# Side-chain swaps in a minibinder against a Sutterella H-NS-like protein

The target was a Sutterella protein annotated as containing the C-terminal domain of an H-NS-like DNA-binding protein; the sequence used may be only one domain of it. The site was a helical stretch near its N-terminus, where hydrophobic side chains and small alanines lay among charged residues.

Target sequence: MSIKEKVAQIQSMERELEETRAAAVKEAIAEVQTLINLFNITASDVRFPEPGAKPRAKRSAGPVMYAFGDKTWTGHGRTPNWIKEHEANGGNRSDFLVNKED

Starting binder, 91 residues: SEDEEEAERLLDRAIELRQQEIQLYIQLIRLLRALRALRRRSEDGDEEDEERARFIMRLIAKIIRTIRRLDREYKKVLKDAKALMKKKDKQ

Predicted complex (target, then binder):
Amino acid sequence: MSIKEKVAQIQSMERELEETRAAAVKEAIAEVQTLINLFNITASDVRFPEPGAKPRAKRSAGPVMYAFGDKTWTGHGRTPNWIKEHEANGGNRSDFLVNKED
Amino acid sequence: SEDEEEAERLLDRAIELRQQEIQLYIQLIRLLRALRALRRRSEDGDEEDEERARFIMRLIAKIIRTIRRLDREYKKVLKDAKALMKKKDKQ
């Protein structure tokens, strides 16, 4: 098979690949819809990546200063919502301090 | 020439990679259909059906990872082949 014939075969295979990929995507969408219906999944339960968006919430690496159950915070950077909500309700962030026995 | 022989080998590899990807997508379609059929007929709490669904999902994940790997290799191989064919055209 010549180089020209191989290039033509590649072009034909690109078309077949796109058709087969599109069919697979269609089946994947149907499975997603099935799961949504079976488990009553709502839009708030699912997150899609935003195009070009940077992650909005990152935790700083460092020793934990505040804790409430499974939630932790180093005290550095942006204040977590669970602390903001506590303060909005008249609480104090010192209620969550992990270093009481010093 | 050596460049022409290398371009032919790279094009053969590209063809092989795309053939493998097409077959993997066909397998993926079959697995997705099987998973949907299983979910339609499955009763809540049937442990055997849940284990089968997990097995099918693991196969799906493996196929998707393989497709991604093959696609990366294909793009590299095709780029190299095009570079060699462009070099020949300048001679």
């Amino acid at each position: 098979m010549s180089i020209k014939e191989k290039v033509a075969q590649i072009q034909s295979m690109e078309r077949e690949l796109e058709e087969t990929r599109a069919a697979a995507v269609k089946e994947a969408i149907a499975e997603v819809q099935t799961l949504i219906n079976l488990f009553n999944i709502t839009a708030s339960d699912v997150r899609f990546p935003e195009p070009g968006a940077k992650p909005r919430a990152k935790r700083s690496a460092g020793p934990v200063m505040y804790a409430f159950g499974d939630k932790t915070w180093t005290g550095h950077g942006r204040t977590p919502n669970w602390i903001k909500e506590h303060e909005a309700n008249g609480g104090n962030r010192s209620d969550f301090l992990v270093n009481k026995e010093d | 020439s050596e460049d022409e022989e290398e371009a032919e080998r790279l094009l053969d590899r590209a063809i092989e990679l795309r053939q493998q990807e097409i077959q993997l997508y066909i397998q993926l379609i079959r697995l997705l259909r099987a998973l949907r059929a299983l979910r339609r007929r499955s009763e809540d709490g049937d442990e055997e059906d849940e284990e089968r669904a997990r097995f099918i999902m693991r196969l799906i994940a493996k196929i998707i990872r393989t497709i991604r790997r093959l696609d990366r290799e294909y793009k590299k191989v095709l780029k190299d082949a095009k570079a060699l064919m462009k070099k020949k055209d300048k001679q």

The binder's first helix ran along the site from target I3 to L35, while its second helix reached target E14. All structures and outcomes here were computed predictions, and none was measured.

Each design was compared with the reference, meaning the best design so far. Below, target residues are labelled as such, and all others belong to the binder.

## Design 1: I15L and Y25A

I15 lay against target K6, Q9, I10 and M13, while Y25 covered target L17, T20, R21 and A24. Together, the swaps were predicted to be severely damaging. L15 no longer reached target M13, and A25 kept only target T20. Removing the broad aromatic ring probably cost packing, although this design could not separate the two effects.

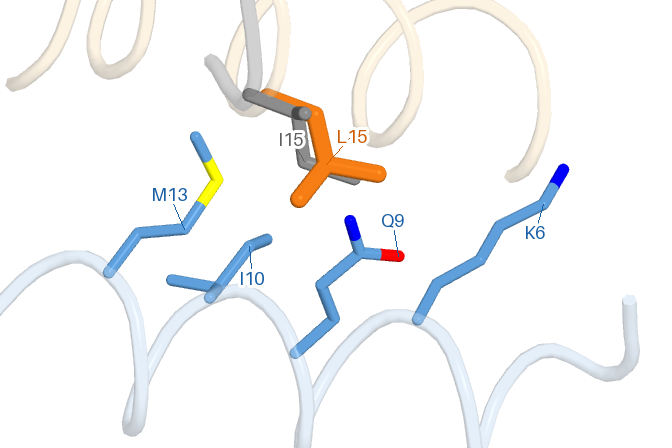
I15L beside target K6, Q9, I10 and M13, with the old side chain gray, the new one orange and target residues blue. The close-ups each come from a single predicted structure, whose polar contacts are dashed; a bond that most other predictions lack is treated as absent in the text.

## Design 2: A14L

A14 only grazed target I10. Leucine was predicted to be tolerated, without benefit. It packed against that isoleucine, and L11 gained target V7, but D12 stopped packing on target K6. The gains and loss may have offset each other.

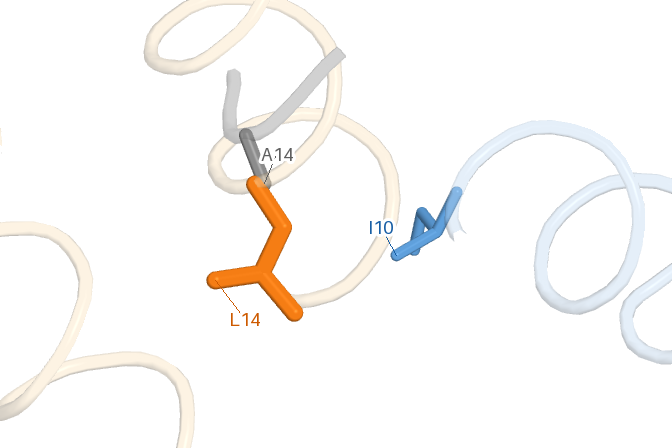
A14L next to target I10.

## Design 3: R36P

R36 formed a salt bridge with target E27 and rested on target A30 and E31. The prediction for proline was neutral, even though P36 merely brushed target E31. Since proline also tends to disrupt helices, this end of the interface seemed forgiving.

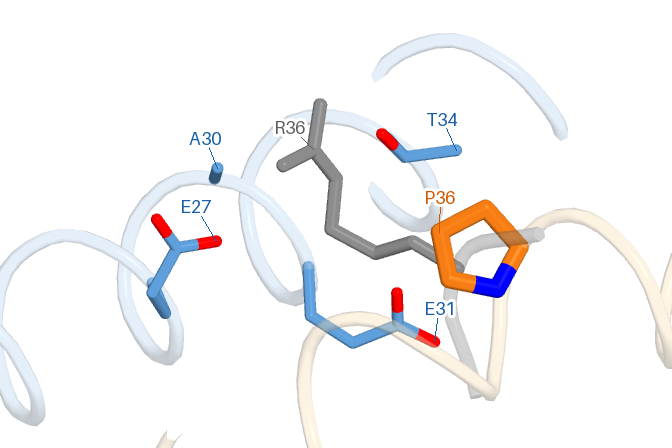
R36P with target E27, A30, E31 and T34.

## Design 4: I26L

I26 had only marginal contact with target T20. Swapping it for its isomer left predicted binding essentially unchanged. L26 settled onto that threonine, but the added contact apparently contributed little.

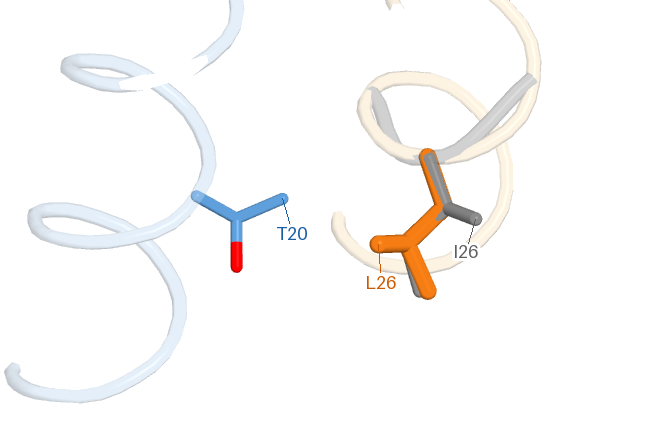
I26L near target T20.

## Design 5: Y25E

Y25, which spanned target L17, T20, R21 and A24, was now changed alone. Glutamate was predicted to be damaging. E25 kept target T20 and R21 and formed a salt bridge with the arginine, but lost target L17 and A24. A charge pair apparently could not replace the ring's nonpolar coverage, a reading that also fitted the alanine in design 1.

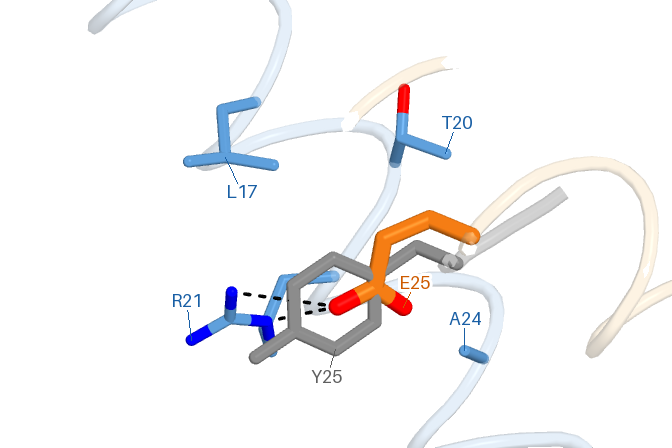
Y25E among target L17, T20, R21 and A24.

## Design 6: L32Y

L32 sat against target E27 and A28. Tyrosine was predicted to be advantageous, and this design replaced the start as the reference. Y32 held both contacts and extended to target E31, while R36 lost target A30. The longer ring probably covered more of the surface formed by the alanine and the glutamates, whose side chains have nonpolar stems beneath their charged tips.

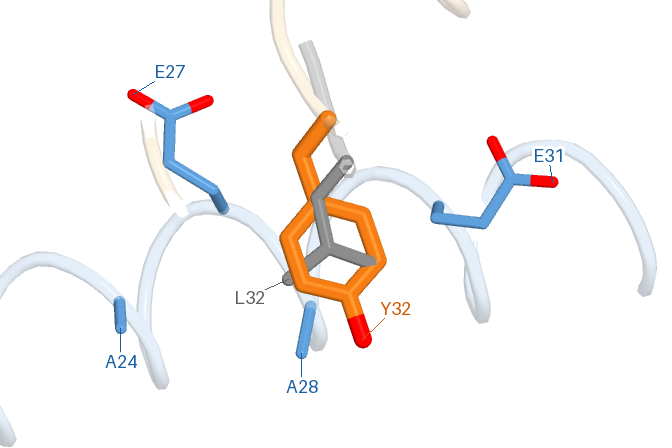
L32Y with target A24, E27, A28 and E31.

## Design 7: L35K

The binder's L35 leaned on target E31. Lysine came out as tolerated in the prediction and was not kept. K35 retained the packing and added a salt bridge to that glutamate, and R39 packed on target T34. Exposed charge pairs compete with water, which may explain the lack of gain.

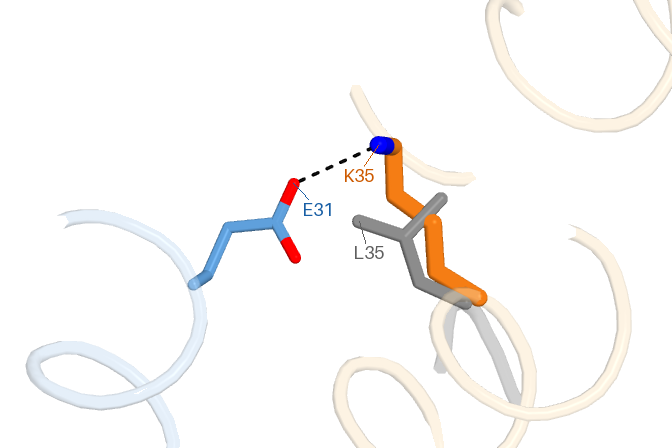
L35K beside target E31.

## Design 8: R18V and K88I

R18 packed against target M13 and L17 and paired with target E14; K88, on the second helix, had no lasting contact with the target. The combination was predicted to be advantageous, so both swaps joined L32Y in the reference.

V18 gave up the salt bridge but kept both hydrophobic contacts. New packing appeared between L11 and target V7, E21 and target L17, and Y74 and target E14. A compact nonpolar residue may have suited this patch and let the helices settle together, but neither swap was tested alone, so the credit belonged to the pair.

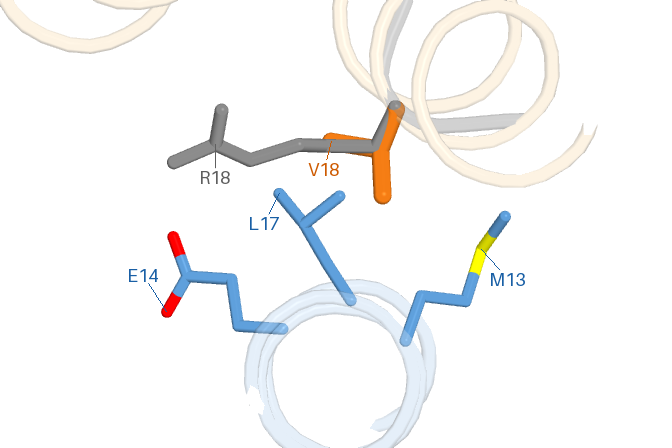
R18V with target M13, E14 and L17.

## Design 9: I26E and V77T

I26 skimmed target T20, and V77 made no persistent target contact. These polar replacements were predicted to be tolerated and were not carried forward. E26 came near the like charge of target E16, while T77 stayed off the interface. Position 26 seemed peripheral, given its indifference to both leucine and glutamate.

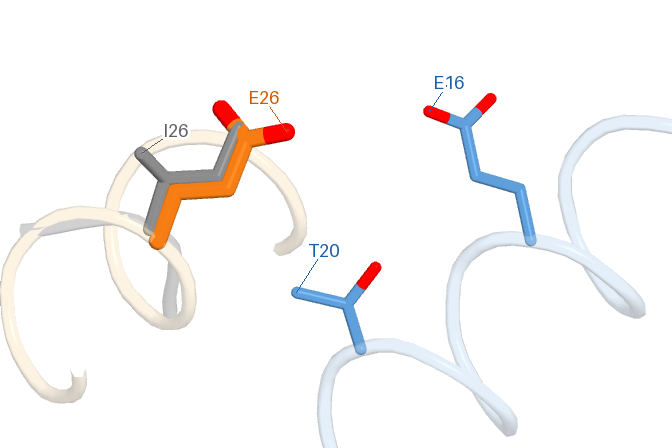
I26E near target E16 and T20, with the old binder superimposed on the new pose.

## Design 10: E21M and Y74F

E21 touched target L17, while Y74 both packed against and hydrogen-bonded to target E14. Predicted binding stayed level with the reference. M21 kept its contact, and F74, lacking the hydroxyl, lost the hydrogen bond but lay against target I10 and E14. That bond was apparently dispensable, at least with this extra nonpolar surface.

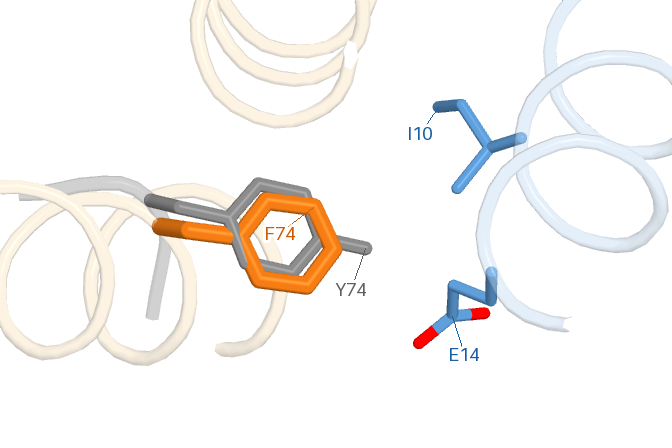
Y74F beside target I10 and E14.

## Design 11: Q19A and R36K

Q19 rested on target M13, and R36 was paired with target E27. In the prediction, the swaps were tolerated. Each new residue scarcely reached its old partner; I22 picked up target M13, and I29 lost target E27. As with proline earlier, the salt bridge from position 36 appeared optional.

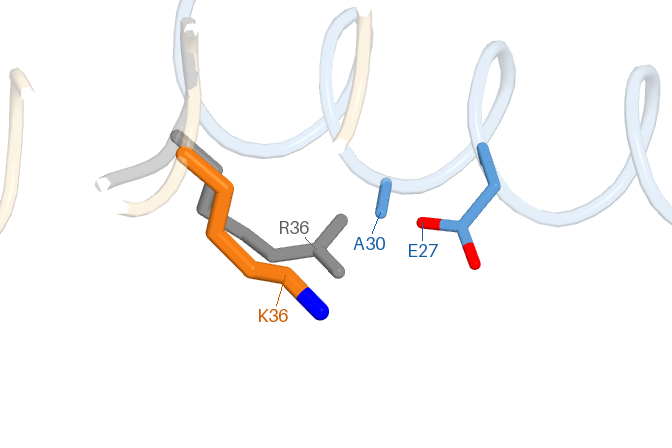
R36K with target E27 and A30.

## Design 12: Y32I and L78A

Y32 covered target E27, A28 and E31, whereas L78 just brushed target E14. This pair was predicted to be damaging. Both I32 and L35 lost target E31, D12 stopped packing on target K6, and A78 had no stable contact, although R36 gained target A30 and E31. The result fitted the advantage of tyrosine in design 6, but shrinking L78 may also have weakened the binder's own packing.

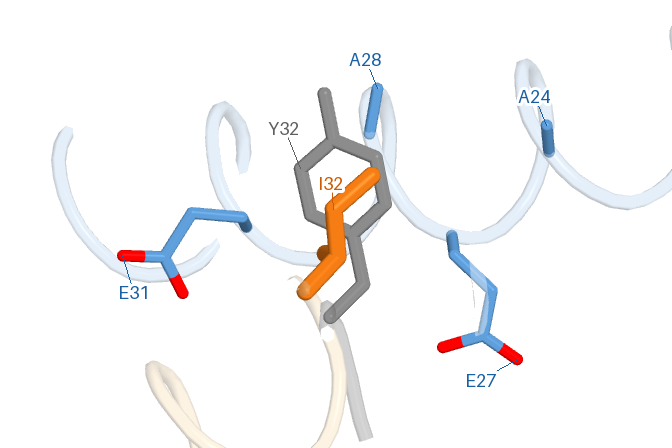
Y32I among target A24, E27, A28 and E31.

## Design 13: A14F and Q19W

A14 lay at the fringe of target I10, and Q19 contacted target M13. Introducing the two aromatics was predicted to be damaging. F14 packed against target I10 and E14, but W19 hardly met target M13. Meanwhile, L11 lost target I3 and V7, and Y74 stopped packing on target E14. Because A14L and Q19A had been tolerated, the likely problem was bulk from one or both rings displacing existing contacts.

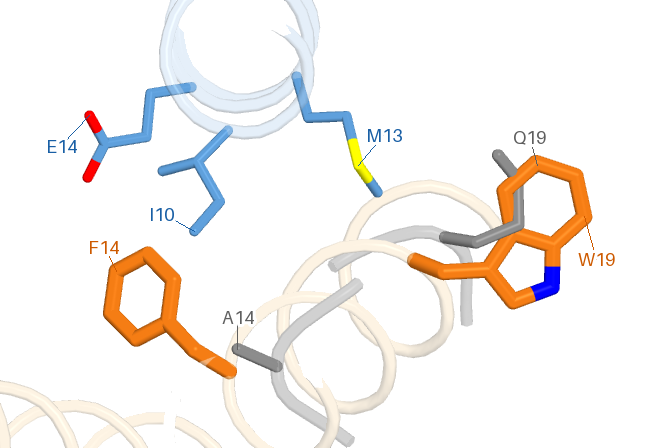
A14F and Q19W with target I10, M13 and E14.

## Design 14: Q20G

Q20 did not consistently touch the target. Glycine made no appreciable difference to predicted binding and also stayed clear of the interface. It generally destabilizes helices, but no such cost was evident here.

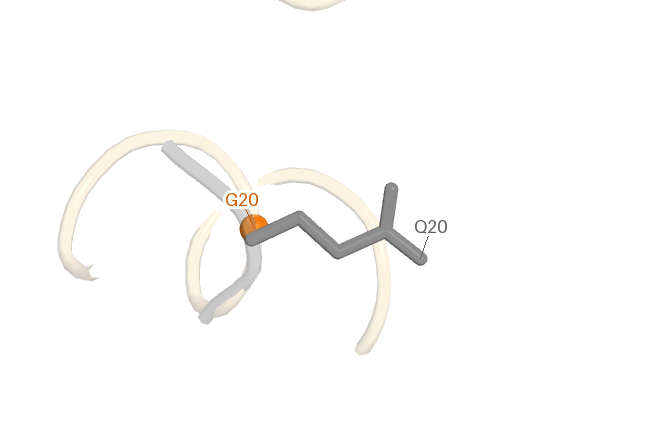
Q20G, with no target residue close enough to draw.

## Design 15: I63T

I63 sat on the second helix, away from the target. Threonine was predicted to be tolerated. It formed no target contact either, which probably explained the result, though its effect on folding remained unknown.

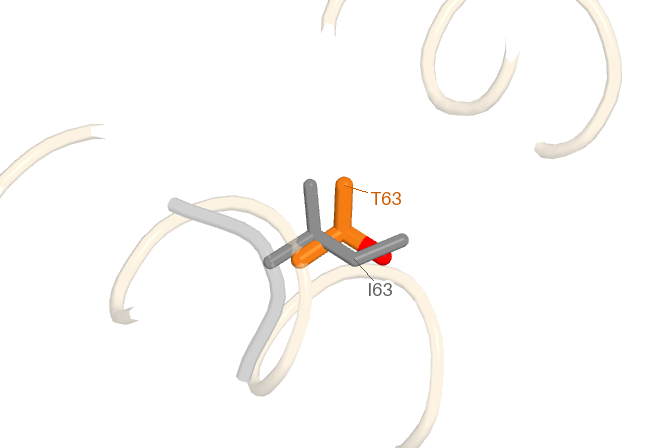
I63T, with no target residue within drawing range.

## Design 16: L11K and M85L

L11 nestled among target I3, K6, V7 and I10, and M85 joined it from the second helix on target I3 and V7. The swaps were predicted to be severely damaging. No reliable pose emerged, so new contacts could not be read. Placing lysine in a hydrophobic cluster beside positively charged target K6 was a plausible cause, although a contribution from the milder M85L could not be excluded.

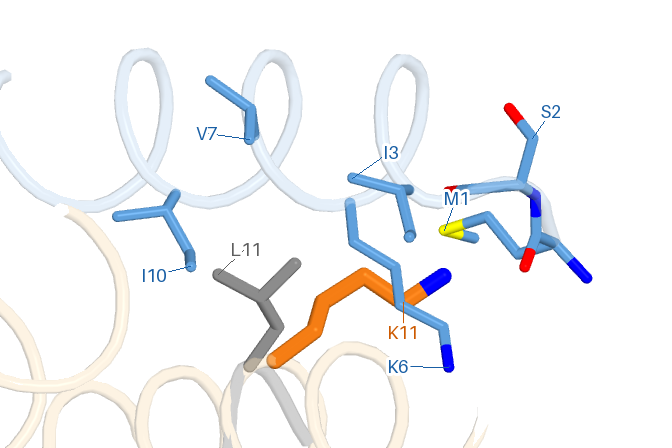
L11K near target I3, K6, V7 and I10, with the variant superimposed on the earlier design's pose.

## Design 17: I15M

I15 contacted target K6, Q9, I10 and M13. Methionine was a neutral replacement in the prediction. It kept all those partners, though packing lapsed between D12 and target K6 and between Q19 and target M13. Another nonpolar side chain could apparently serve here, which pointed toward Y25A as the larger problem in design 1 without clearing I15L.

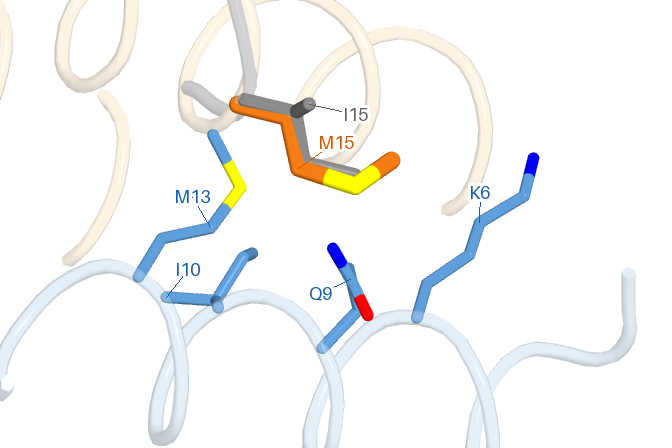
I15M with target K6, Q9, I10 and M13.

## Design 18: E51A

E51, on the second helix, had no regular partner on the target. Alanine was predicted to be tolerated. It too remained out of contact, so the removed charge probably mattered little to the interface.

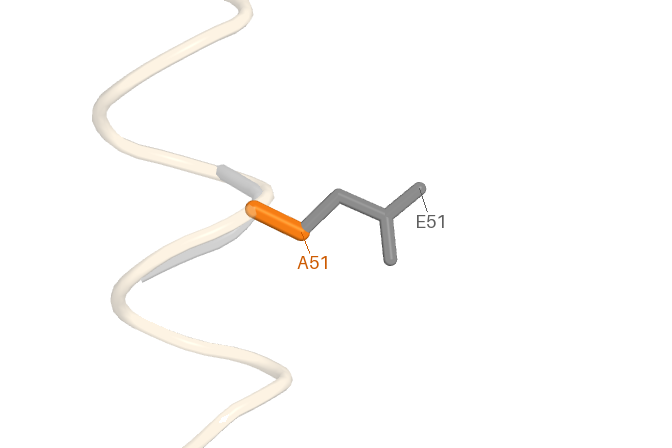
E51A, with the old binder superimposed on the new pose and no target residue near enough to draw.

## Design 19: E8Q and E21Q

E8 lay against target I3, and E21 against target L17. Neutralizing both left predicted binding about the same. The glutamines preserved those contacts, and Q8 also packed against and hydrogen-bonded to target K6. Neither negative charge seemed essential.

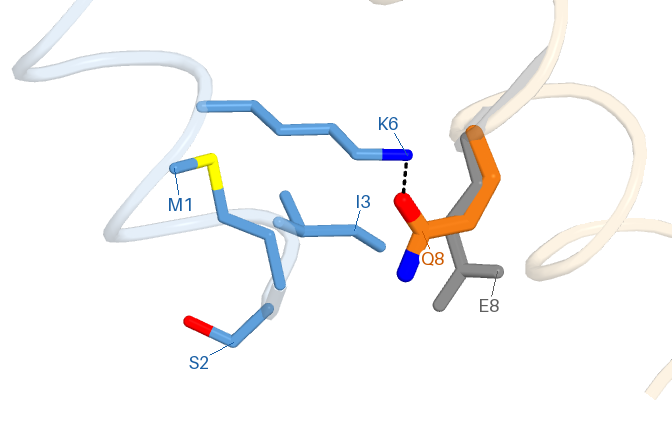
E8Q beside target M1, S2, I3 and K6.

## The resulting binder: R18V, L32Y and K88I

Design 8 was the best overall. It carried L32Y together with R18V and K88I, had a confidently modelled interface, and was predicted to bind far better than the start.

Final sequence: SEDEEEAERLLDRAIELVQQEIQLYIQLIRLYRALRALRRRSEDGDEEDEERARFIMRLIAKIIRTIRRLDREYKKVLKDAKALMKKIDKQ

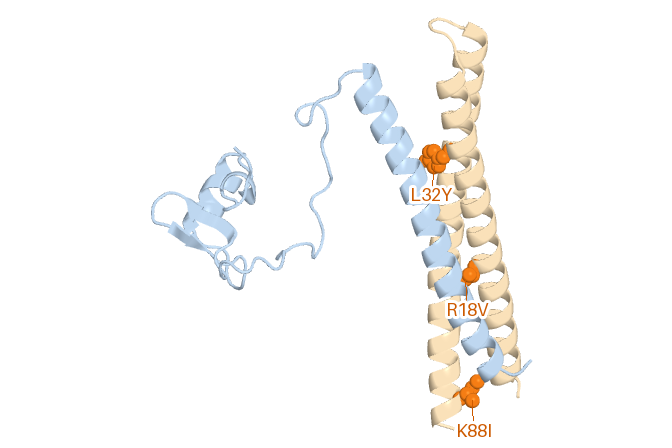
The final complex, with the target pale blue, the binder pale orange and side chains that differ from the start as orange spheres.

## What this target wanted from a binder

The predictions favored a continuous stripe of nonpolar packing along the target helix. At one end, L11 and M85 covered target I3 and V7, and isoleucine or methionine at position 15 covered target I10 and M13. Compact V18, favored in combination with K88I, continued the stripe across target M13 and L17. I22 and I29 also lay along it, though neither was varied.

The clearest single-swap evidence concerned the tyrosines. Y25, spanning target L17 to A24, was preferred over glutamate, and Y32, over target E27, A28 and E31, was preferred over leucine. Polar contacts seemed to matter less: adding a salt bridge at position 35 or removing one at 36 changed little, as did swaps away from the interface at 20, 51 and 63.

The predictions argued against trading the ring at 25 for a charge. On the less certain evidence of paired swaps, they also disfavored shrinking 25 or 32, placing a charge at 11, and crowding 14 and 19 with large aromatics.